Q: The target is a ChsH2 C-terminal OB-fold domain-containing protein, with this sequence: MSDKFQAHEIRDIMKINYKYTMGGQSKFFIELMENKKILGTKCTKCGKIWIPPRINCSECYVSADWVELKHTGVIDVSTIVWYTTSEFVKNIPYGVAYVKLDGADTSLLQGIFSENLVPSKIRKGSRVKAVFKKEREGKMTDFFFVPEEEYEKWITKPEFEGGD

The starting design is an 89-residue minibinder: SSEESMKLAKKYLDKIDPNDLDELVQAVKDIFKEKYPDDAEKFLKVFSQEQLRKIVKGAIEHFMDQGASMLEAFHFATMVVAFLFFMSH

Computed backbone of the complex, before any changes:
Amino acid sequence: MSDKFQAHEIRDIMKINYKYTMGGQSKFFIELMENKKILGTKCTKCGKIWIPPRINCSECYVSADWVELKHTGVIDVSTIVWYTTSEFVKNIPYGVAYVKLDGADTSLLQGIFSENLVPSKIRKGSRVKAVFKKEREGKMTDFFFVPEEEYEKWITKPEFEGGD
Amino acid sequence: SSEESMKLAKKYLDKIDPNDLDELVQAVKDIFKEKYPDDAEKFLKVFSQEQLRKIVKGAIEHFMDQGASMLEAFHFATMVVAFLFFMSH
Repeated sequence: MSDKFQAHEIRDIMKINYKYTMGGQSKFFIELMENKKILGTKCTKCGKIWIPPRINCSECYVSADWVELKHTGVIDVSTIVWYTTSEFVKNIPYGVAYVKLDGADTSLLQGIFSENLVPSKIRKGSRVKAVFKKEREGKMTDFFFVPEEEYEKWITKPEFEGGD
Repeated sequence: SSEESMKLAKKYLDKIDPNDLDELVQAVKDIFKEKYPDDAEKFLKVFSQEQLRKIVKGAIEHFMDQGASMLEAFHFATMVVAFLFFMSH
């Protein structure tokens, strides 16, 4: 059947995020693009909730069901970046962080935007919330996190919006 | 997986001087080539050596300031560099 294929289906979300093209992982990106959902997967045996999603639990090696995750979370570790080769050049400096979404059991590596960014705003334990582009392309750049206290400011910008 | 990624980071870190930023940067490049061989040629063209020094140094310093081990901080640096590459297309 597809045991080895399923075990490798979500190998590295960063590589998958770079391309639109169908792997087996289009559900995450379709739901992100169309409905501003951040999906994970929940192991049918141990209940561990994975993001990036894994359709087979890496600890139990059984199937996992798609689940919708919250848009809020905390930073586990971060760094400030002054260089980028992407459209993020317009938003230098910005953060790159592992974010543990509320209710998830793993962390997601993602960009953090903040006005007047300094290290203390994105320390371990800092609360963040997802902001989405209005024009989404089915890519990880369709959303980013901001400090919770800046959320309202970001969702009022013309190119961005909140979830729901 | 993150366990495989950590083992790879340890493999390379054990072979270099962790106080030599250029050796750290070279190890990051080698790790990227091993993990993503189809993207390695483009990766090397996208980043200058100076850019990689600043990214790697910053990631390590920030995570070690939080109490991380050198291995954990180096692993984080490898993930940040890969993230920045794949976000750029």

Where does it sit?

A: Every structure and binding effect here is computed, not measured. Binder helices 4 and 5 lie across the target's strands, around its Val77, Thr79, Val96, Tyr98 and Leu109, while helix 3 reaches target Lys15 and Thr85.

Q: What does p.Ala82Tyr/p.Phe83Val do to the binder?

A: Predicted affinity is far lower than for the start. Both positions are in helix 5, where Ala82 grazes target Met14 and Phe83 rests on target Val96, Leu109 and Gln110. The variant cannot be placed reliably, and the effects of enlarging one side chain and shrinking its neighbor cannot be separated.

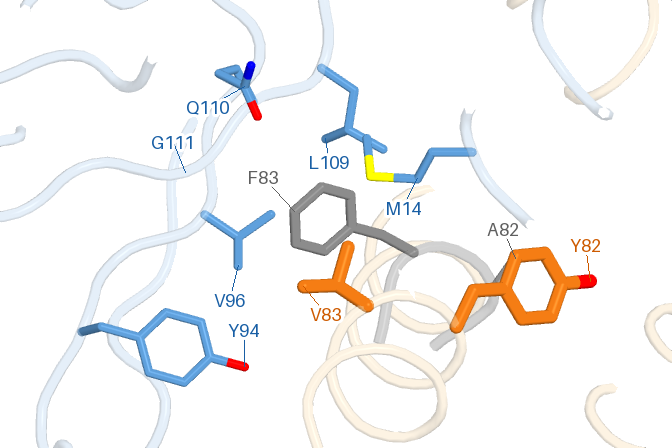
The p.Ala82Tyr/p.Phe83Val site, with old side chains gray, new ones orange, and target residues including Met14, Val96 and Leu109 blue. Dashes in these pictures mark polar contacts in a single prediction; only those that persist from model to model count as bonds in the text.

Q: And p.Phe76Trp/p.Val80Arg?

A: It ranks far worse than the start. In helix 5, Phe76 covers target Val77, Ser78, Thr79 and Tyr98, and Val80 meets target Thr79 and Val96. No dependable pose emerges. A bulkier ring may crowd the strands, or arginine may bring charge into a largely nonpolar spot.

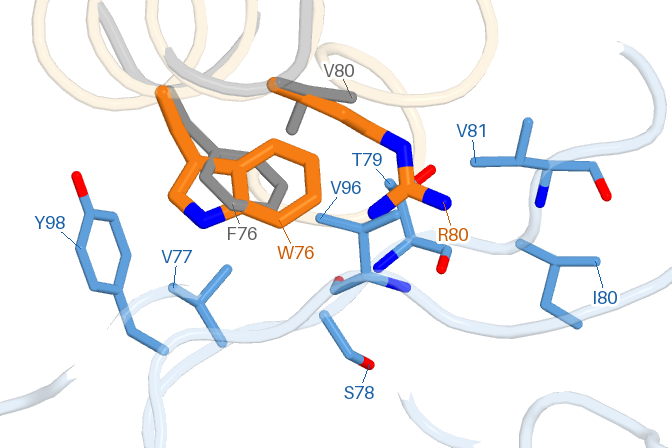
The p.Phe76Trp/p.Val80Arg variant laid onto the earlier pose, beside target Thr79, Val96 and Tyr98.

Q: What about p.Phe83Gly alone?

A: Predicted affinity decreases sharply from the start, and the binder's placement becomes uncertain. Glycine has no side chain to cover target Val96 and Leu109, and it tends to loosen helices; either could explain the loss.

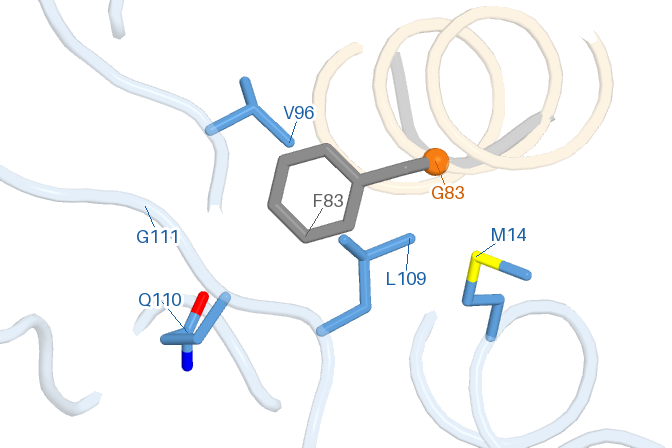
The p.Phe83Gly substitution beside target Val96, Leu109 and Gln110.

Q: How does p.Tyr36Phe/p.Phe83Ile fare?

A: It is computed to be highly unfavorable, so the start remains the running best. Binder Tyr36, a loop residue just brushing target Met14, loses its hydroxyl, while position 83 trades its ring for a branched chain. With no trustworthy pose, it is only an inference that hydrophobicity alone is insufficient at 83.

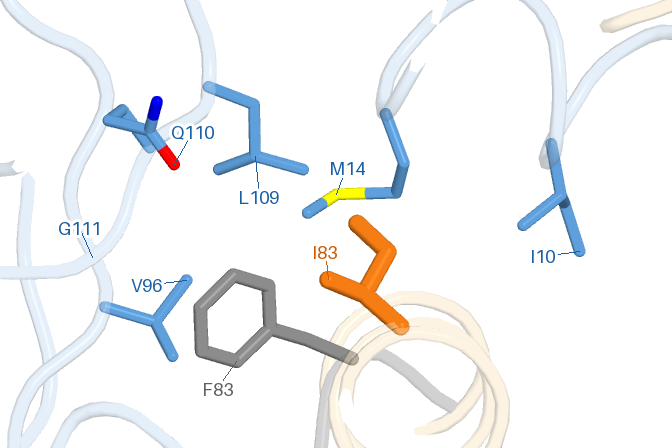
The p.Phe83Ile substitution with target Met14, Val96 and Leu109.

Q: What happens with p.Phe76Val?

A: The modelled interface deteriorates greatly. Of the ring's target partners, valine keeps only Tyr98. The binder shifts, losing its Asp39 salt bridge to target Lys15 and its Ala59 backbone hydrogen bond to target Thr79. A new bond from binder Gln66 to the target's Ser78 backbone apparently cannot compensate.

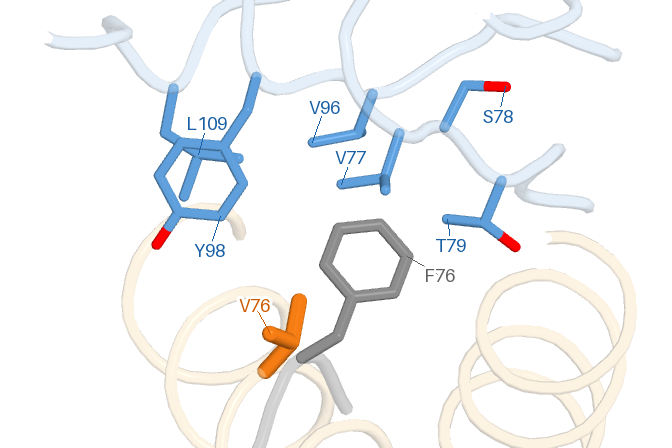
The p.Phe76Val substitution facing target Val77, Thr79 and Tyr98.

Q: And p.Met87Ile?

A: Predicted affinity is higher, making this the running best. In helix 5, methionine touches target Phe88, Met140 and Thr141; isoleucine retains only Thr141. The pose adjusts: binder Tyr36 and Asp39 engage target Lys19 and binder Phe83 reaches target Tyr20, while contacts with target Met14 and Lys15 are lost. The benefit may come from this repositioning.

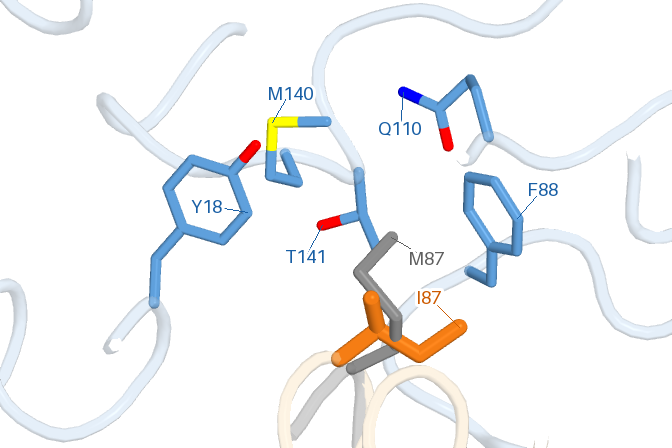
The p.Met87Ile substitution among target Phe88, Met140 and Thr141.

Q: With Ile87 carried forward, what does p.Phe83Leu do?

A: This step ranks far worse. Phenylalanine lies against target Tyr20, Val96, Leu109 and Gln110, whereas the leucine variant has no reliable placement. Leucine is hydrophobic and suits helices, so the missing feature is probably the broad aromatic face.

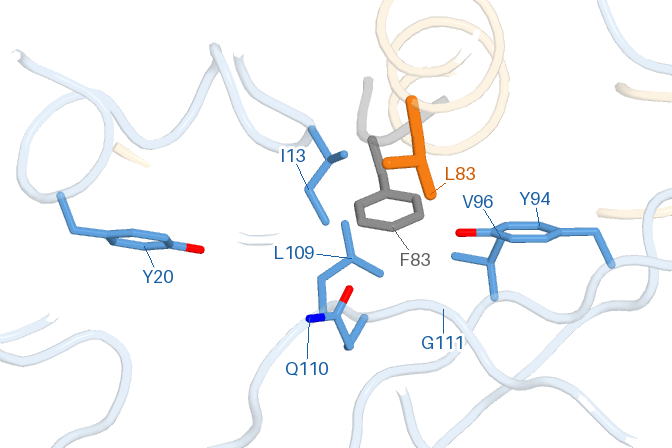
The p.Phe83Leu substitution near target Tyr20, Val96 and Leu109.

Q: What about p.Val46Phe/p.His62Gln?

A: The modelled interface improves, and both substitutions join the running best. In helix 3, Val46 has no consistent partner, but the larger phenylalanine reaches target Thr85. In helix 4, His62 leans on target Thr79, while glutamine only skims target Ser78. The added packing may help, though neither substitution is tested alone.

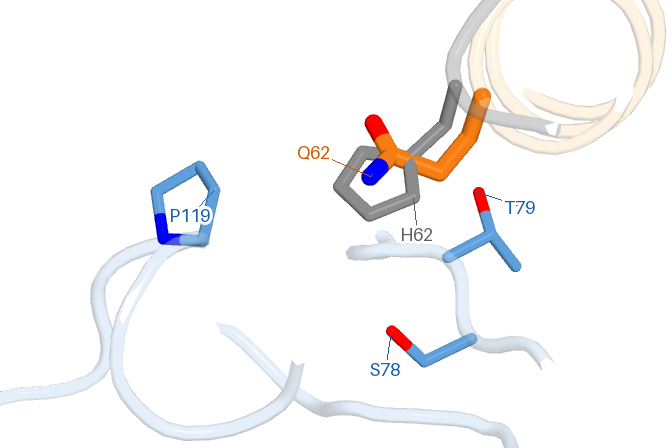
The p.His62Gln substitution beside target Ser78 and Thr79.

Q: How does p.Phe76Asn compare?

A: Predicted affinity is lower. The small polar side chain keeps target Tyr98 but gives up Val77, Ser78 and Thr79. Binder Gln62 gains hydrogen bonds along that strand as binder Ala59 and Gln66 lose theirs. As with valine, reduced coverage of the strand is a likely cost.

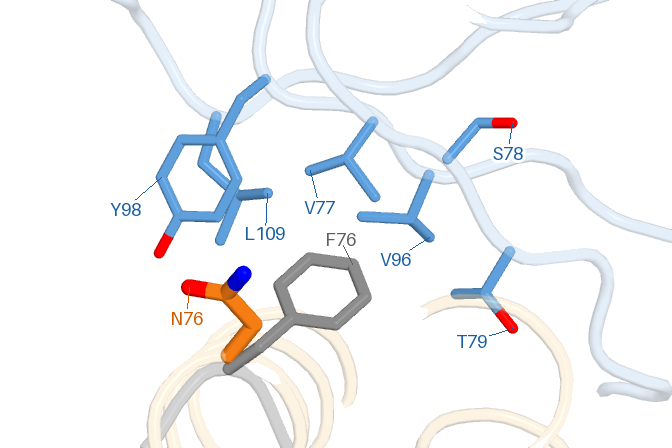
The p.Phe76Asn substitution with target Val77, Ser78, Thr79 and Tyr98.

Q: And p.Ser1Gly?

A: Predicted affinity is essentially unchanged, and the running best stands. The binder's terminal serine has no lasting contact, and glycine only grazes target Arg54. Binder Phe86 picks up target Ile16 without evident benefit.

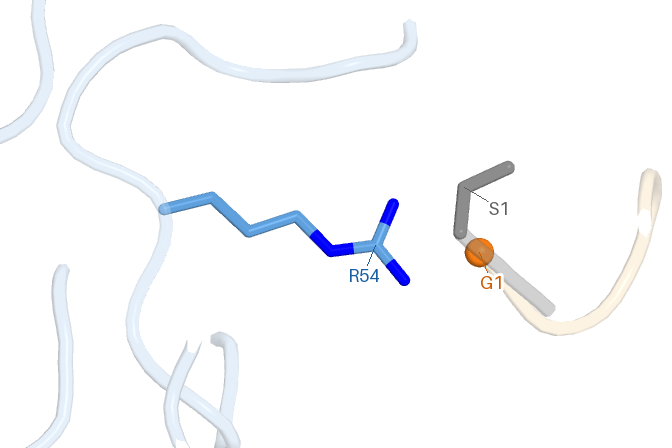
The p.Ser1Gly substitution near target Arg54.

Q: What comes of p.Phe63Ala/p.Phe83Trp?

A: Predicted affinity increases, and both are carried forward. Tryptophan keeps target Val96, Leu109 and Gln110, adds Ile16 and Met140, and hydrogen-bonds to target Tyr94. Its larger ring system, with an NH donor, seems suited to this mostly nonpolar patch. In helix 4, alanine largely relinquishes Phe63's contact with target Val77. The binder shifts, and its Gln62 bonds to target Thr79 and the Ile80 backbone. The gain belongs to the pair, since neither substitution is isolated.

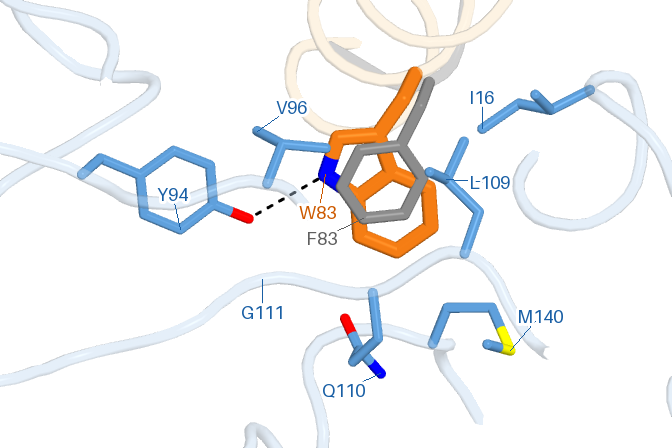
The p.Phe83Trp substitution among target Ile16, Tyr94, Val96, Leu109 and Met140.

Q: What about p.Lys35Leu/p.Phe86Tyr?

A: It ranks about level with the running best and is not kept. Position 35, in helix 2, loses a marginal contact with target Lys19. In helix 5, tyrosine retains Phe86's contact with target Lys15 but not Ile16, suggesting some tolerance along this target loop.

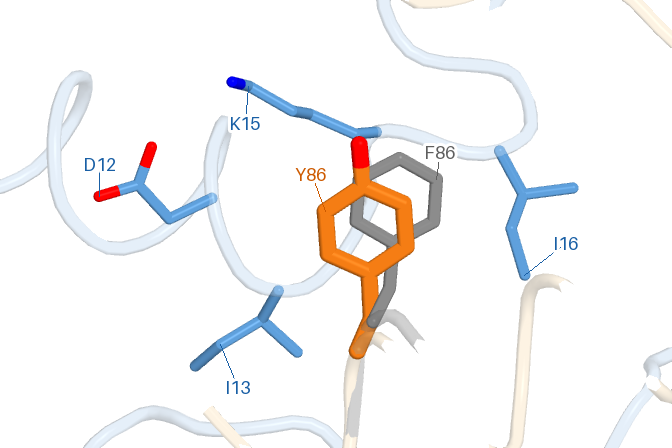
The p.Phe86Tyr substitution beside target Lys15 and Ile16.

Q: And p.Phe76His/p.Trp83Ile?

A: This pair is computed to be strongly unfavorable, with no credible pose. Position 76 becomes smaller and more polar, while 83 loses both its ring and its donor to target Tyr94. The result fits the earlier losses with nonaromatic residues at 83, though histidine may contribute.

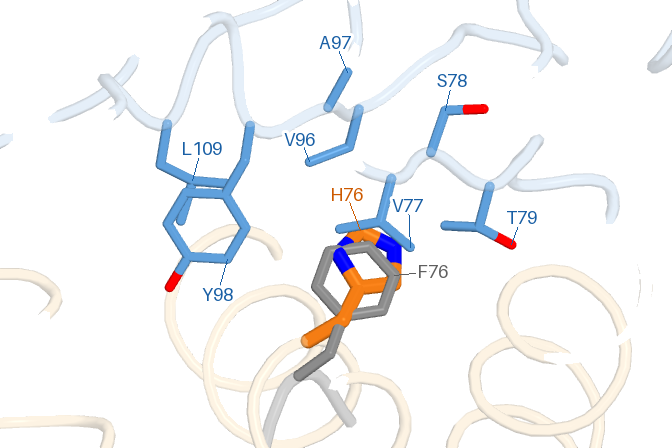
The p.Phe76His substitution facing target Val77, Thr79, Ala97 and Tyr98.

Q: How does p.Val80Leu/p.Trp83Gln fare?

A: Predicted affinity is much lower. Leucine adds target Val81 to Thr79 and Val96, but glutamine keeps only Leu109 of tryptophan's target partners. The altered pose also brings binder Glu3 near the like-charged target Glu59. Lost aromatic packing is a plausible cause, although crowding by leucine cannot be excluded.

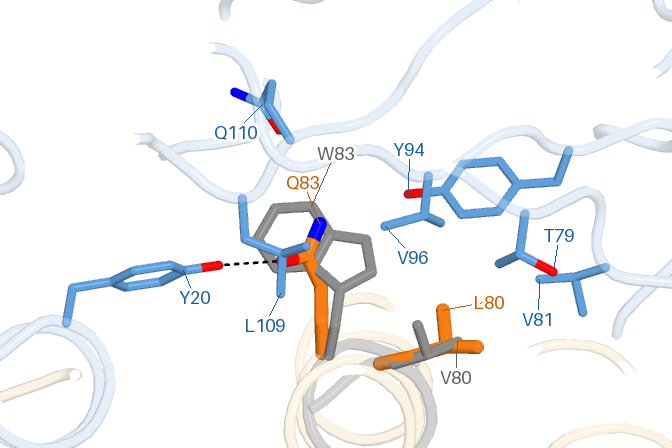
The p.Val80Leu/p.Trp83Gln substitutions with target Val81, Tyr94, Val96 and Leu109.

Q: What does p.Gln66Arg/p.Leu84Pro do?

A: The modelled interface deteriorates severely. Gln66, in helix 4, hydrogen-bonds to target Ser78 and the Lys124 backbone. Arginine bonds to the target's Asp76 backbone instead and puts positive charge near Lys124. Binder Leu84 sits against target Val81 and Tyr94, whereas proline scarcely reaches Tyr83 and Tyr94 and may distort helix 5. The binder moves and loses its Gln62 hydrogen bonds; either substitution could be responsible.

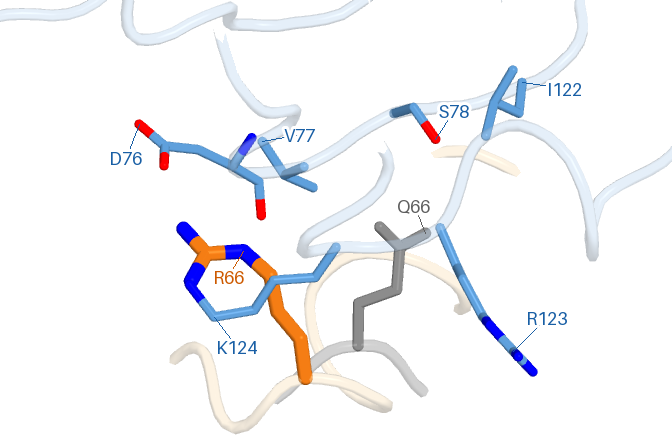
The p.Gln66Arg substitution near target Asp76, Ser78 and Lys124.

Q: And p.Phe76Leu/p.Phe86Trp?

A: Predicted affinity holds roughly steady, so the running best stays. Leucine still spans target Val77, Thr79 and Tyr98, which valine and asparagine do not, so a ring may be dispensable at 76. Tryptophan at 86 meets target Lys19 instead of Lys15 and Ile16, and in the shifted pose binder Asp39 forms a salt bridge with that same Lys19. Gains and losses could be cancelling.

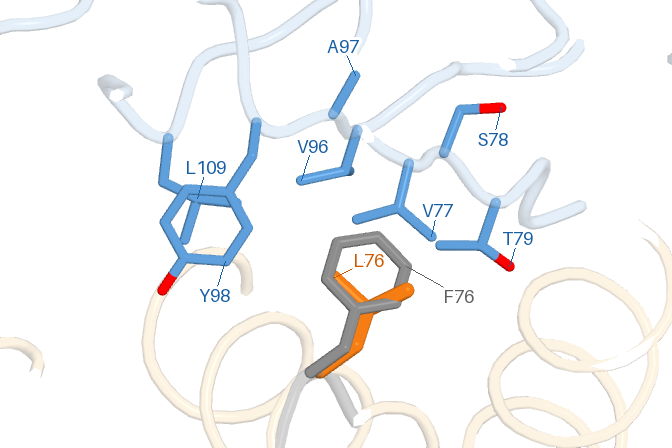
The p.Phe76Leu substitution beside target Val77, Thr79 and Tyr98.

Q: What about p.Gly58Tyr/p.Phe76Ile?

A: It ranks far worse than the running best. Gly58, in helix 4, hardly meets target Thr79; tyrosine reaches target Ile80 and hydrogen-bonds to Trp82. Isoleucine keeps target Val77 through Thr79 but loses Ala97 and Tyr98. The binder shifts, and its Ala59 and Gln62 lose contacts with target Thr79. Tyrosine's bulk may displace the helix, or isoleucine's branching near the backbone may fit poorly.

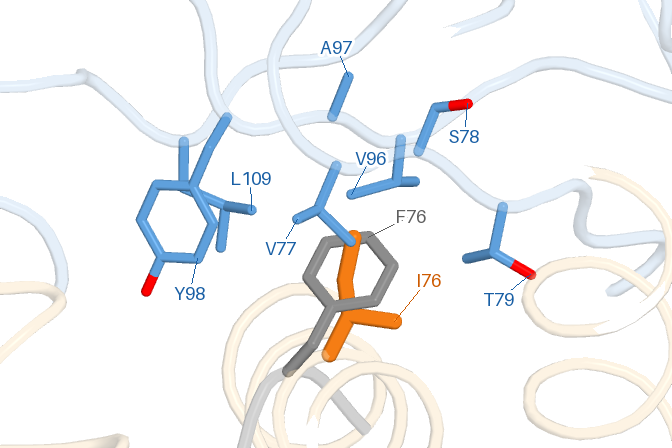
The p.Phe76Ile substitution with target Val77, Thr79, Ala97 and Tyr98.

Q: Which design is best overall?

A: The one carrying p.Val46Phe/p.His62Gln/p.Phe63Ala/p.Phe83Trp/p.Met87Ile, which ranks far better than the start and has a confidently predicted interface. Its sequence is: SSEESMKLAKKYLDKIDPNDLDELVQAVKDIFKEKYPDDAEKFLKFFSQEQLRKIVKGAIEQAMDQGASMLEAFHFATMVVAWLFFISH

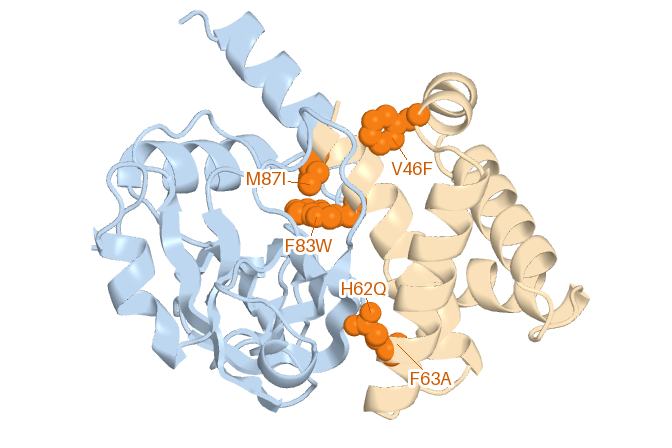
The whole final complex, with the target pale blue, the binder pale orange, and side chains that differ from the start as orange spheres.

Q: What does this target want from a binder?

A: The predictions favor a hydrophobic face on binder helix 5, centered on a large aromatic at 83 over target Val96 and Leu109. In the best design this is tryptophan, accompanied by Ala63. Binder position 76 favors a nonpolar side chain spanning target Val77, Thr79 and Tyr98: phenylalanine, or perhaps leucine. Binder Val80, Leu84 and Ile87 complete the face, with isoleucine preferred to methionine at 87. Alongside it, the best design's neutral Gln62 and Gln66 hydrogen-bond to the target strand from Ser78 to Ile80, while binder positions 1, 35 and 86 appear more tolerant.

The predictions disfavor nonaromatic residues at binder position 83 and short side chains at 76. Arginine at 66 or 80, proline at 84 and tyrosine at 58 also look best avoided, though each appears only alongside another substitution.